The target is the daunorubicin resistance transmembrane protein.

Target sequence: MYKKKIRSRSFEQIELNKEEVRQYLSEHNYKICNVDHRRWIPLVDACKHFNEWSDTEERITVFDFTYALFIIAIYDYNVPTKGTTKLVNGKQQKVLTNIYIKPTFKEETK

Starting minibinder: NKEEYEESMVDFFMEMYEDSKADFEKRAKTEMSKEERKEAEQELEEFRIFIEELRKEVKEKKANQ

Here is the predicted structure of the unmutated complex.
């Protein structure tokens, strides 16, 4: 377990966060699409993964990660997301809807 | 409607803040060092301030339409 310095919340840093989150979503095959809120991104788990993937020495909070997602979804994709709570791995976790990892075709079961 | 979207975003951030604050209060005395508590308190306060500033911006946009 490590403790990294939290990124500042300046206007400049907020824009840099958005760009890095865009890269993260692209590299990990996320879709942002109106599926009537039936799919979602688990925020705590995804933010942890983002911070592990990112090469910066500073981490973002789940809050700043979530802010970037809200902005990207509506302004880049014109897709409304909704914050809610879902059961993820036996635990309730906050999620944003209509953002999700595309299911892999190789693991299709029927 | 972007104004409704932004309002729901602010509401969700308030939920996140309240959950984080409750978790901090539950864990602070038994699971956190003095330094960890101080950092967590500062982070929570910075988050609260940001949410209030965001709420003002959303409210001002709505009032100006």
């Amino acid at each position: 377990m490590y403790k990294k310095k939290i990124r500042s919340r300046s206007f400049e840093q907020i824009e840099l966060n958005k760009e890095e989150v865009r890269q993260y979503l692209s590299e990990h095959n996320y879709k942002i699409c109106n599926v009537d809120h039936r799919r979602w991104i688990p925020l705590v788990d995804a933010c942890k993964h983002f911070n592990e993937w990112s090469d910066t020495e500073e981490r973002i909070t789940v809050f700043d990660f979530t802010y970037a997602l809200f902005i990207i979804a509506i302004y880049d994709y014109n897709v409304p997301t909704k914050g809610t709570t879902k059961l993820v791995n036996g635990k309730q976790q906050k999620v944003l809807t209509n953002i999700y990892i595309k299911p892999t075709f190789k693991e299709e079961t029927k | 409607n972007k104004e409704e979207y932004e309002e729901s975003m602010v509401d969700f951030f308030m939920e996140m803040y309240e959950d984080s604050k409750a978790d901090f209060e539950k864990r602070a005395k038994t699971e956190m060092s003095k330094e960890e508590r101080k950092e967590a308190e500062q982070e929570l306060e910075e988050f609260r301030i940001f949410i209030e500033e965001l709420r003002k911006e959303v409210k001002e946009k709505k009032a100006n339409q």

All structures and binding outcomes here are predictions, with no experimental measurements behind them.

## Candidate 1

Q: What does K2I do at the start of the binder's first helix?

A: Computed binding stays about level. Lys2 rests against target Ile74 and Tyr75, while isoleucine finds no steady partner, so those contacts seem dispensable. The starting design remains the reference, the best so far, on which each candidate is built.

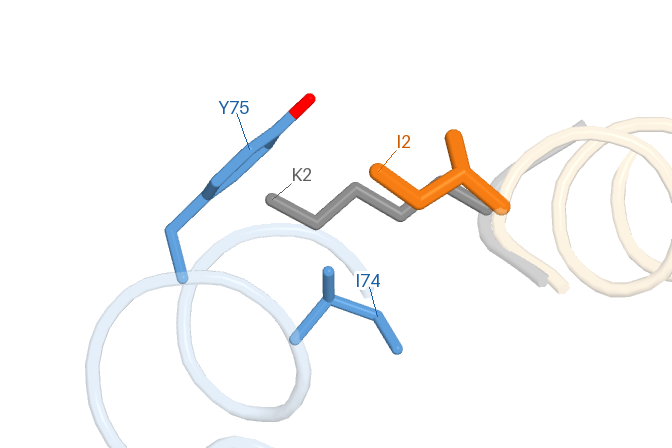
K2I beside target Ile74 and Tyr75, with the old side chain gray, the new one orange and target residues blue. Here and below, any dashes link polar atoms that lie close in one sampled model; the text counts only contacts that most of the models share.

## Candidate 2

Q: How does M9D/F50L fare, with one mutation in each helix?

A: The modelled interface deteriorates sharply, and the pair is dropped. Asp9 gains a salt bridge to target Lys82 but loses methionine's contact with target Tyr67. Leu50 trades target Arg9 for Phe63. A charge beside target Phe70 may be costly, as may losing the ring at binder position 50.

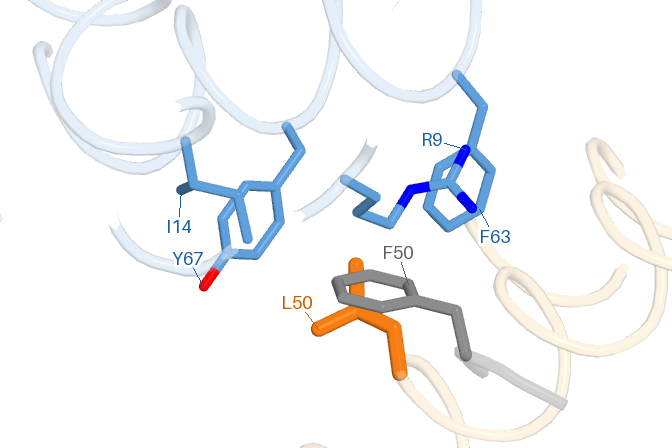
F50L with target Arg9, Ile14, Phe63 and Tyr67.

## Candidate 3

Q: What comes of the aromatic substitutions Y5W/E53Y?

A: They are predicted to improve binding, and both enter the reference. Trp5 gives up tyrosine's hydrogen bonds to target Thr81 and the Phe70 backbone, but its broader ring keeps target Ile74 and Pro80 and adds Asn78 and Val79. Tyr53 reaches target Phe11, where glutamate had no lasting contact. Either gain could be responsible.

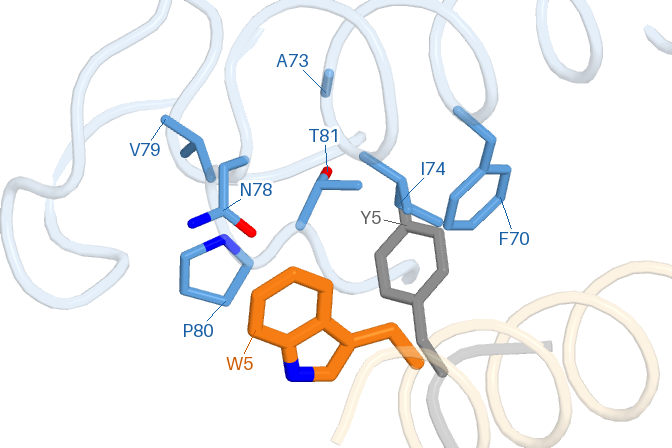
Y5W among target Phe70, Ile74, Asn78, Val79, Pro80 and Thr81.

## Candidate 4

Q: What happens when F12V puts a small branched side chain in the first helix?

A: Computed binding goes down steeply, so Phe12 stays. Its ring spans target Leu43, Thr66, Phe70, Gly83, Lys94 and Leu96. Valine reaches only Phe70 and Gly83, probably leaving a largely nonpolar hollow unfilled.

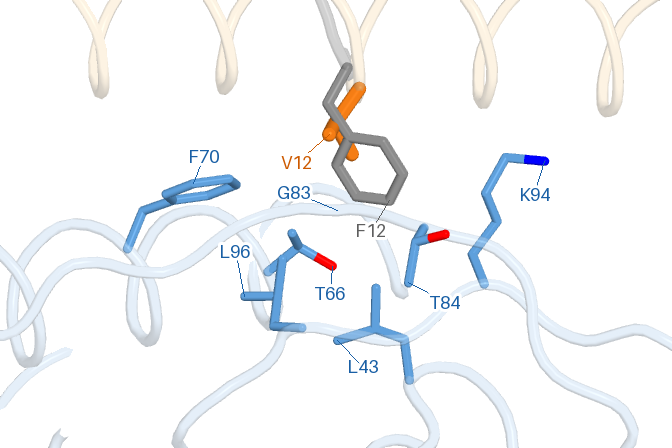
F12V with target Leu43, Thr66, Phe70, Gly83, Lys94 and Leu96.

## Candidate 5

Q: And F47D, which swaps a ring for a charge in the second helix?

A: This candidate is more likely to bind, by the model, and becomes the reference. Asp47 still touches target Phe63 and adds a salt bridge to target Arg9, which also gains a backbone hydrogen bond with binder Glu46. An acid appears to suit this positively charged neighbor better than a ring does.

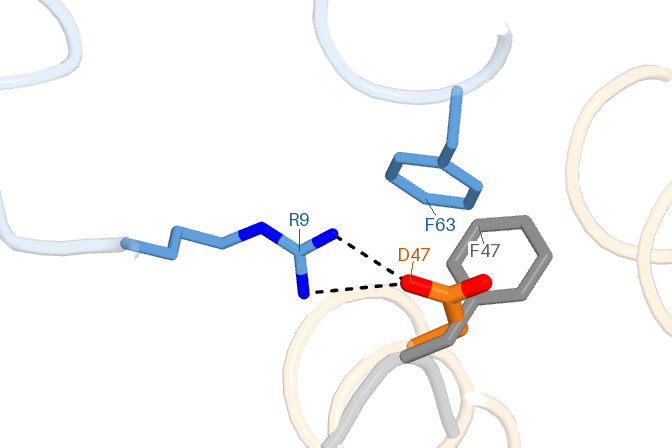
F47D beside target Arg9 and Phe63.

## Candidate 6

Q: What is the effect of K2I/E43Q?

A: The modelled interface improves, and both mutations carry forward. Ile2 only grazes the target, while binder position 43, now uncharged, moves from target Ile6 to Thr61. K2I alone made little difference earlier, which points to Gln43, though that test used a different reference.

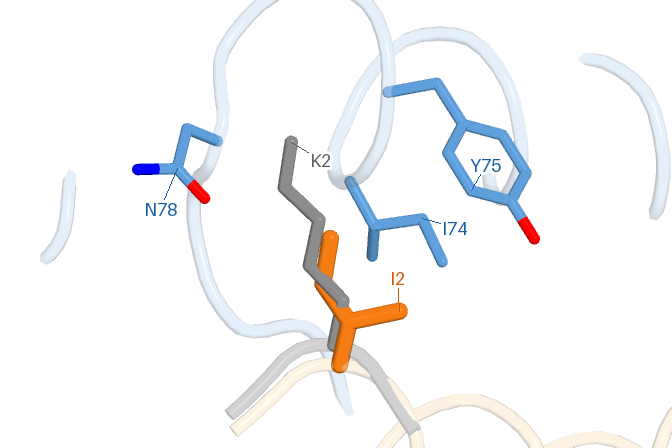
K2I near target Ile74, Tyr75 and Asn78.

## Candidate 7

Q: How does F12L/E15Y compare with the reference?

A: It is expected to hurt badly and is set aside. Leu12 touches only target Phe70 and Gly83, as valine did. Tyr15 still lies against target Lys94 but cannot form glutamate's salt bridge. The resemblance to F12V suggests that the missing Phe12 ring explains much of the loss.

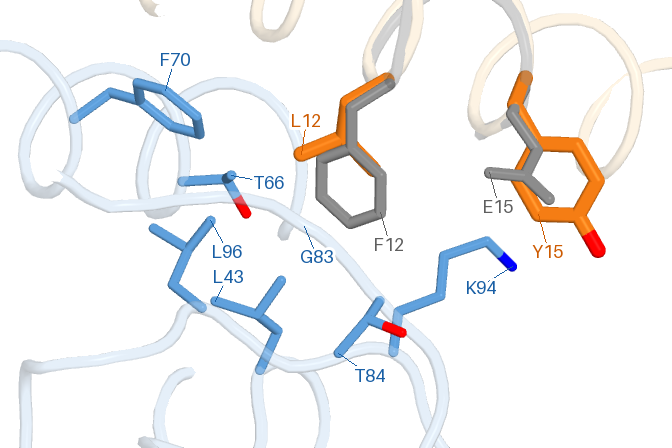
F12L/E15Y with target Leu43, Thr66, Phe70, Gly83, Lys94 and Leu96.

## Candidate 8

Q: What follows from replacing two binder lysines in K29D/K59A?

A: Predicted binding hardly moves, and the reference stands. Neither position holds a steady contact with the target before or after, which probably explains why the shift in charge matters so little.

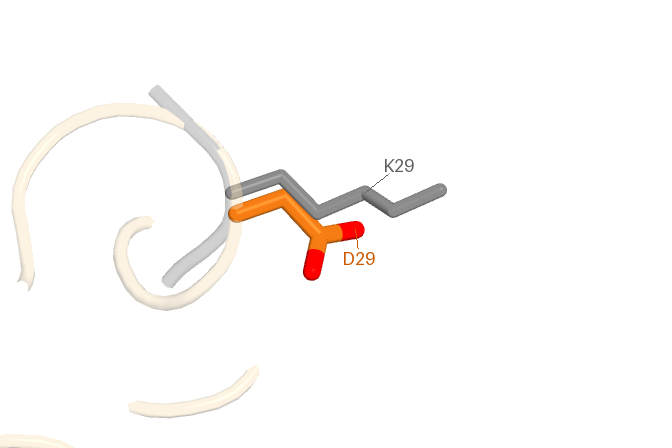
K29D, with no target residue close enough to draw.

## Candidate 9

Q: What does the model make of F13Y/E15Q?

A: The pair is predicted to impair binding and is not kept. Tyr13 retains target Phe63, Thr66 and Tyr67, even adding a hydrogen bond to the Tyr67 backbone. Gln15 loses the salt bridge to target Lys94. That loss may matter, or burying a hydroxyl may cost more than its new bond repays.

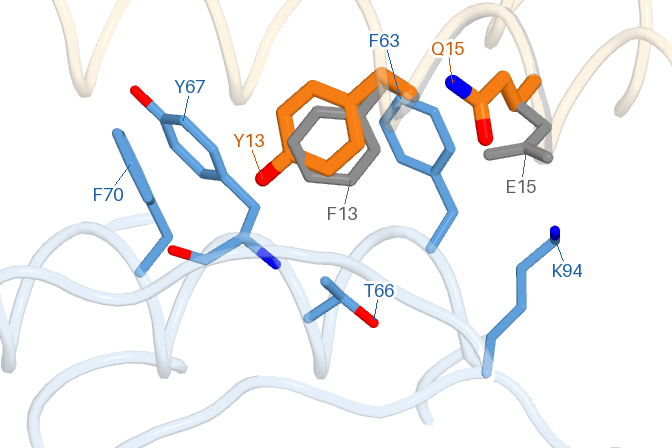
F13Y/E15Q with target Phe63, Thr66, Tyr67, Phe70 and Lys94.

## Candidate 10

Q: What if E15T/D19Q neutralizes two acids in the first helix?

A: Computed binding is essentially unchanged, as is the reference. Both salt bridges to target Lys94 disappear, leaving a glancing contact from Thr15 and a hydrogen bond from Gln19. These charges seem optional, which casts more suspicion on Tyr13 in the previous candidate.

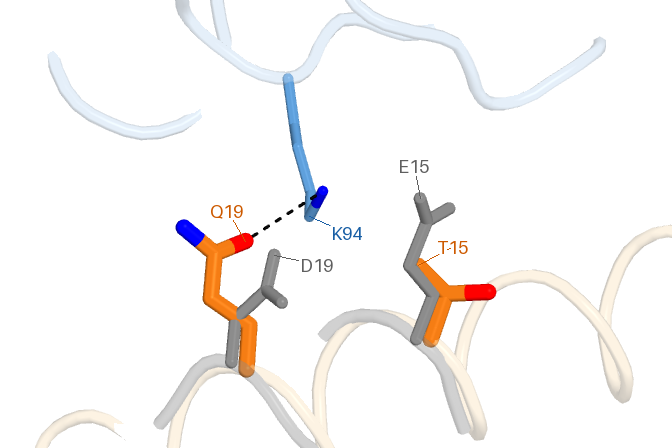
E15T/D19Q around target Lys94.

## Candidate 11

Q: Does shortening an acid with E46D matter?

A: The modelled interface is about as good as before, and Glu46 stays. Either residue makes a backbone hydrogen bond with target Arg9, an interaction that apparently tolerates the shorter side chain.

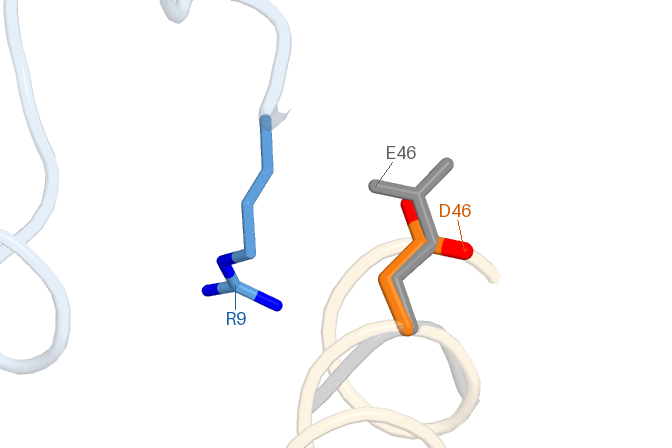
E46D next to target Arg9.

## Candidate 12

Q: How about R27K, exchanging one positive side chain for another?

A: The candidate is about as likely to bind, by the model, and is not adopted. Neither arginine nor lysine at this binder position engages the target consistently.

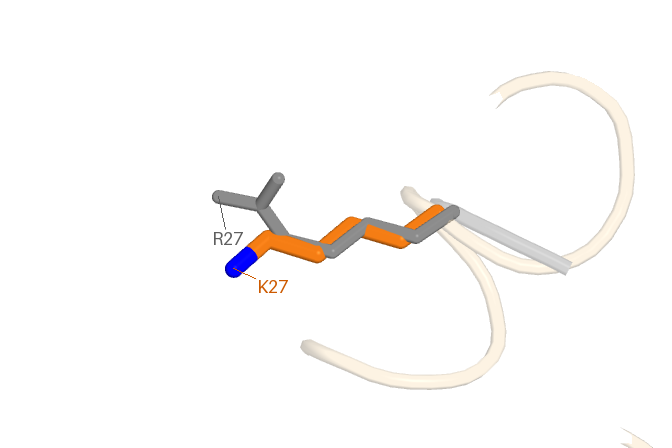
R27K, with no target residue in drawing range.

## Candidate 13

Q: Where does F13V/I51L take the design?

A: Computed binding goes far down, and neither mutation is kept. Val13 holds target Phe63 and Thr66 but no longer reaches Tyr67, while Leu51 only brushes the target Phe63 that isoleucine sat against. Binder Phe50 also loses target Ile14 and Phe63, suggesting looser packing across both helices.

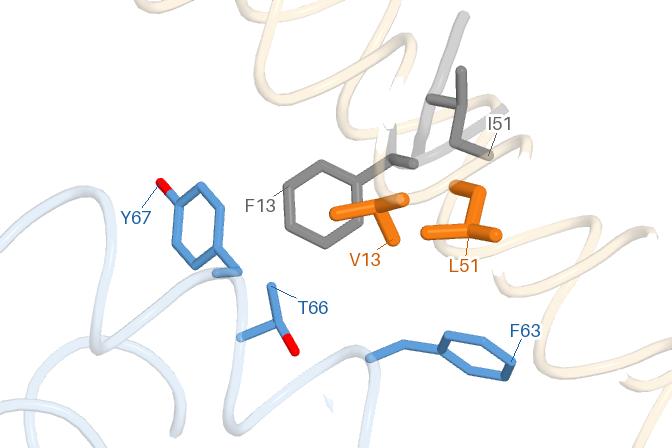
F13V/I51L with target Phe63, Thr66 and Tyr67.

## Candidate 14

Q: What do the branched side chains of E6V/F50I bring?

A: They are expected to hurt, so the reference holds. Val6 touches target Phe70 but forfeits glutamate's hydrogen bond to target Tyr75. Ile50 loses target Ile14, and binder Tyr53 comes away from target Phe11. The polar and packing losses cannot be separated here.

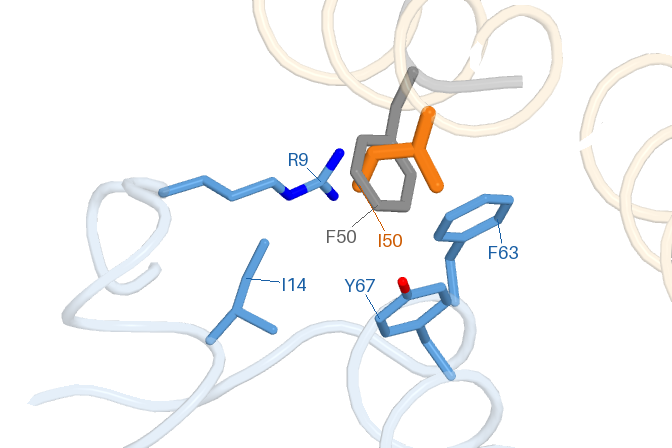
F50I among target Arg9, Ile14, Phe63 and Tyr67.

## Candidate 15

Q: How does the interface respond to M16L/Y53E?

A: It deteriorates in the model, and the pair is discarded. Leu16 keeps target Lys94 but exchanges Val62 for Thr66. Returning binder position 53 to glutamate removes the contact with target Phe11. That fits a useful role for Tyr53, although Leu16 may share the blame.

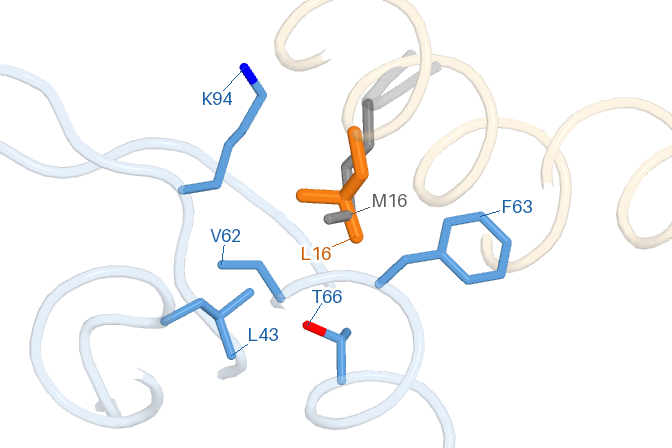
M16L with target Leu43, Val62, Phe63, Thr66 and Lys94.

## Candidate 16

Q: What is the result of M9L/F12N?

A: The candidate is less likely to bind, by the model, and goes no further. Leu9 preserves methionine's contacts with target Tyr67 and Phe70. Asn12 loses the ring's broad packing, instead touching target Phe70 and hydrogen bonding to the Gly83 backbone. That bond may be why the setback is milder than in candidates carrying Val12 or Leu12.

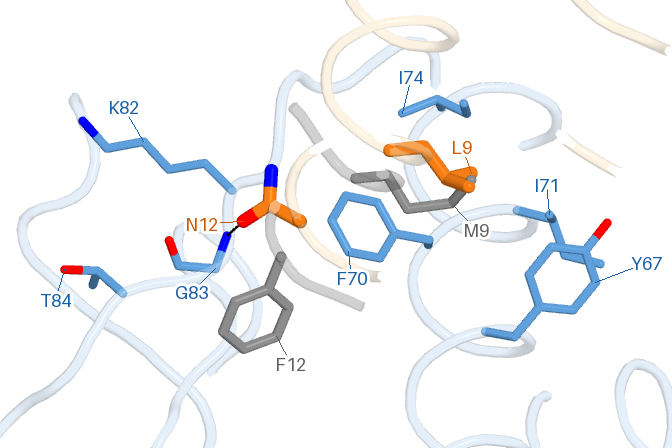
M9L/F12N near target Tyr67, Phe70, Lys82, Gly83 and Thr84.

## Candidate 17

Q: What happens with F50I/Y53M in the second helix?

A: It is predicted to impair binding severely, so both rings stay. Ile50 keeps target Arg9 and Phe63 but loses Ile14 and Tyr67, and Met53 fails to hold target Phe11. Hydrophobic character alone seems insufficient here without the reach of an aromatic ring.

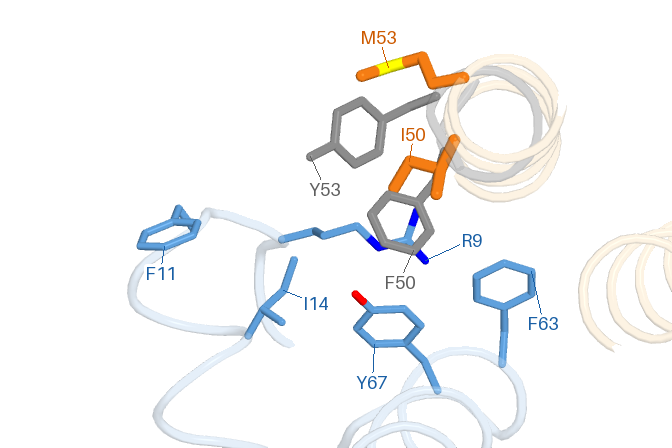
F50I/Y53M with target Arg9, Phe11, Ile14, Phe63 and Tyr67.

## Candidate 18

Q: Does making the first helix more polar with M14Q change anything?

A: Computed binding holds roughly steady, and the reference keeps Met14. Unlike its binder neighbor Phe13, this position has no stable target contact with either side chain.

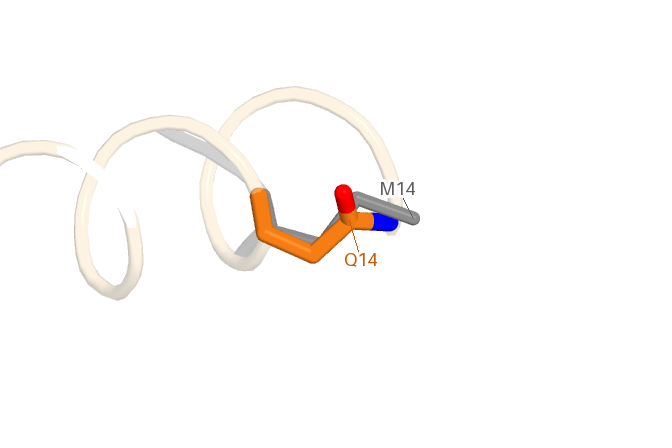
M14Q, with no target residue near enough to show.

## Candidate 19

Q: How does W5V/M9I turn out?

A: The modelled interface deteriorates, and the reference is retained. Val5 keeps target Ile74 but loses the loop residues Asn78, Val79 and Pro80. Ile9 keeps target Phe70 but loses Tyr67. Shorter reach at either position could explain the decline.

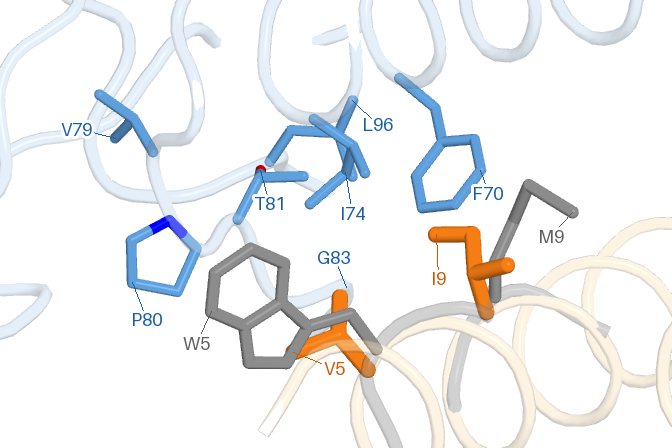
W5V/M9I with target Phe70, Ile74, Val79 and Pro80.

## What this target wants

The best design carries K2I/Y5W/E43Q/F47D/E53Y. By the model, it is far more likely to bind than the start, and its interface is predicted with confidence.

Final minibinder: NIEEWEESMVDFFMEMYEDSKADFEKRAKTEMSKEERKEAEQQLEEDRIFIEYLRKEVKEKKANQ

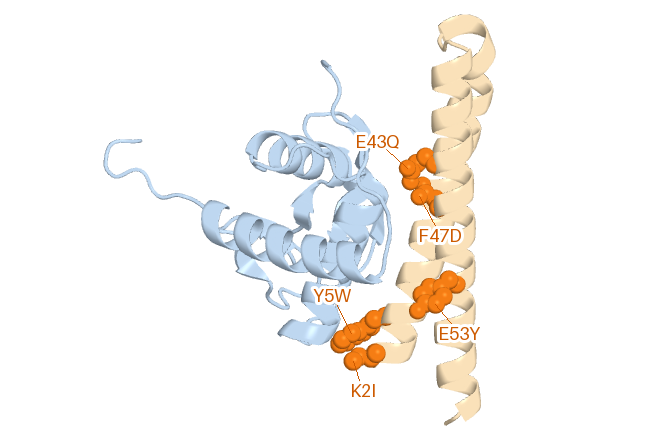
The final complex, with the target pale blue, the binder pale orange and side chains that differ from the start as orange spheres.

The predictions favor large aromatic side chains on both binder helices. The clearest case is Phe12, which spans the target surface from Leu43 and Thr66 to Leu96. Paired mutations also support Phe13 and Phe50 against target Phe63 and Tyr67, Trp5 on the target loop from Asn78 to Pro80, and Tyr53 on target Phe11. Binder Met9, Met16 and Ile51 supply nonpolar packing around these rings.

Among polar contacts, the model favors Asp47 beside target Arg9, probably a neutral Gln43 near target Thr61, and possibly Glu6 bonding to target Tyr75. It tolerates losing the salt bridges to target Lys94, along with the mutations tried at binder positions 2, 14, 27, 29, 46 and 59. It disfavors shrinking the rings at binder positions 5, 12, 13, 50 and 53 and, less certainly, adding a charge at position 9 or a hydroxyl at position 13.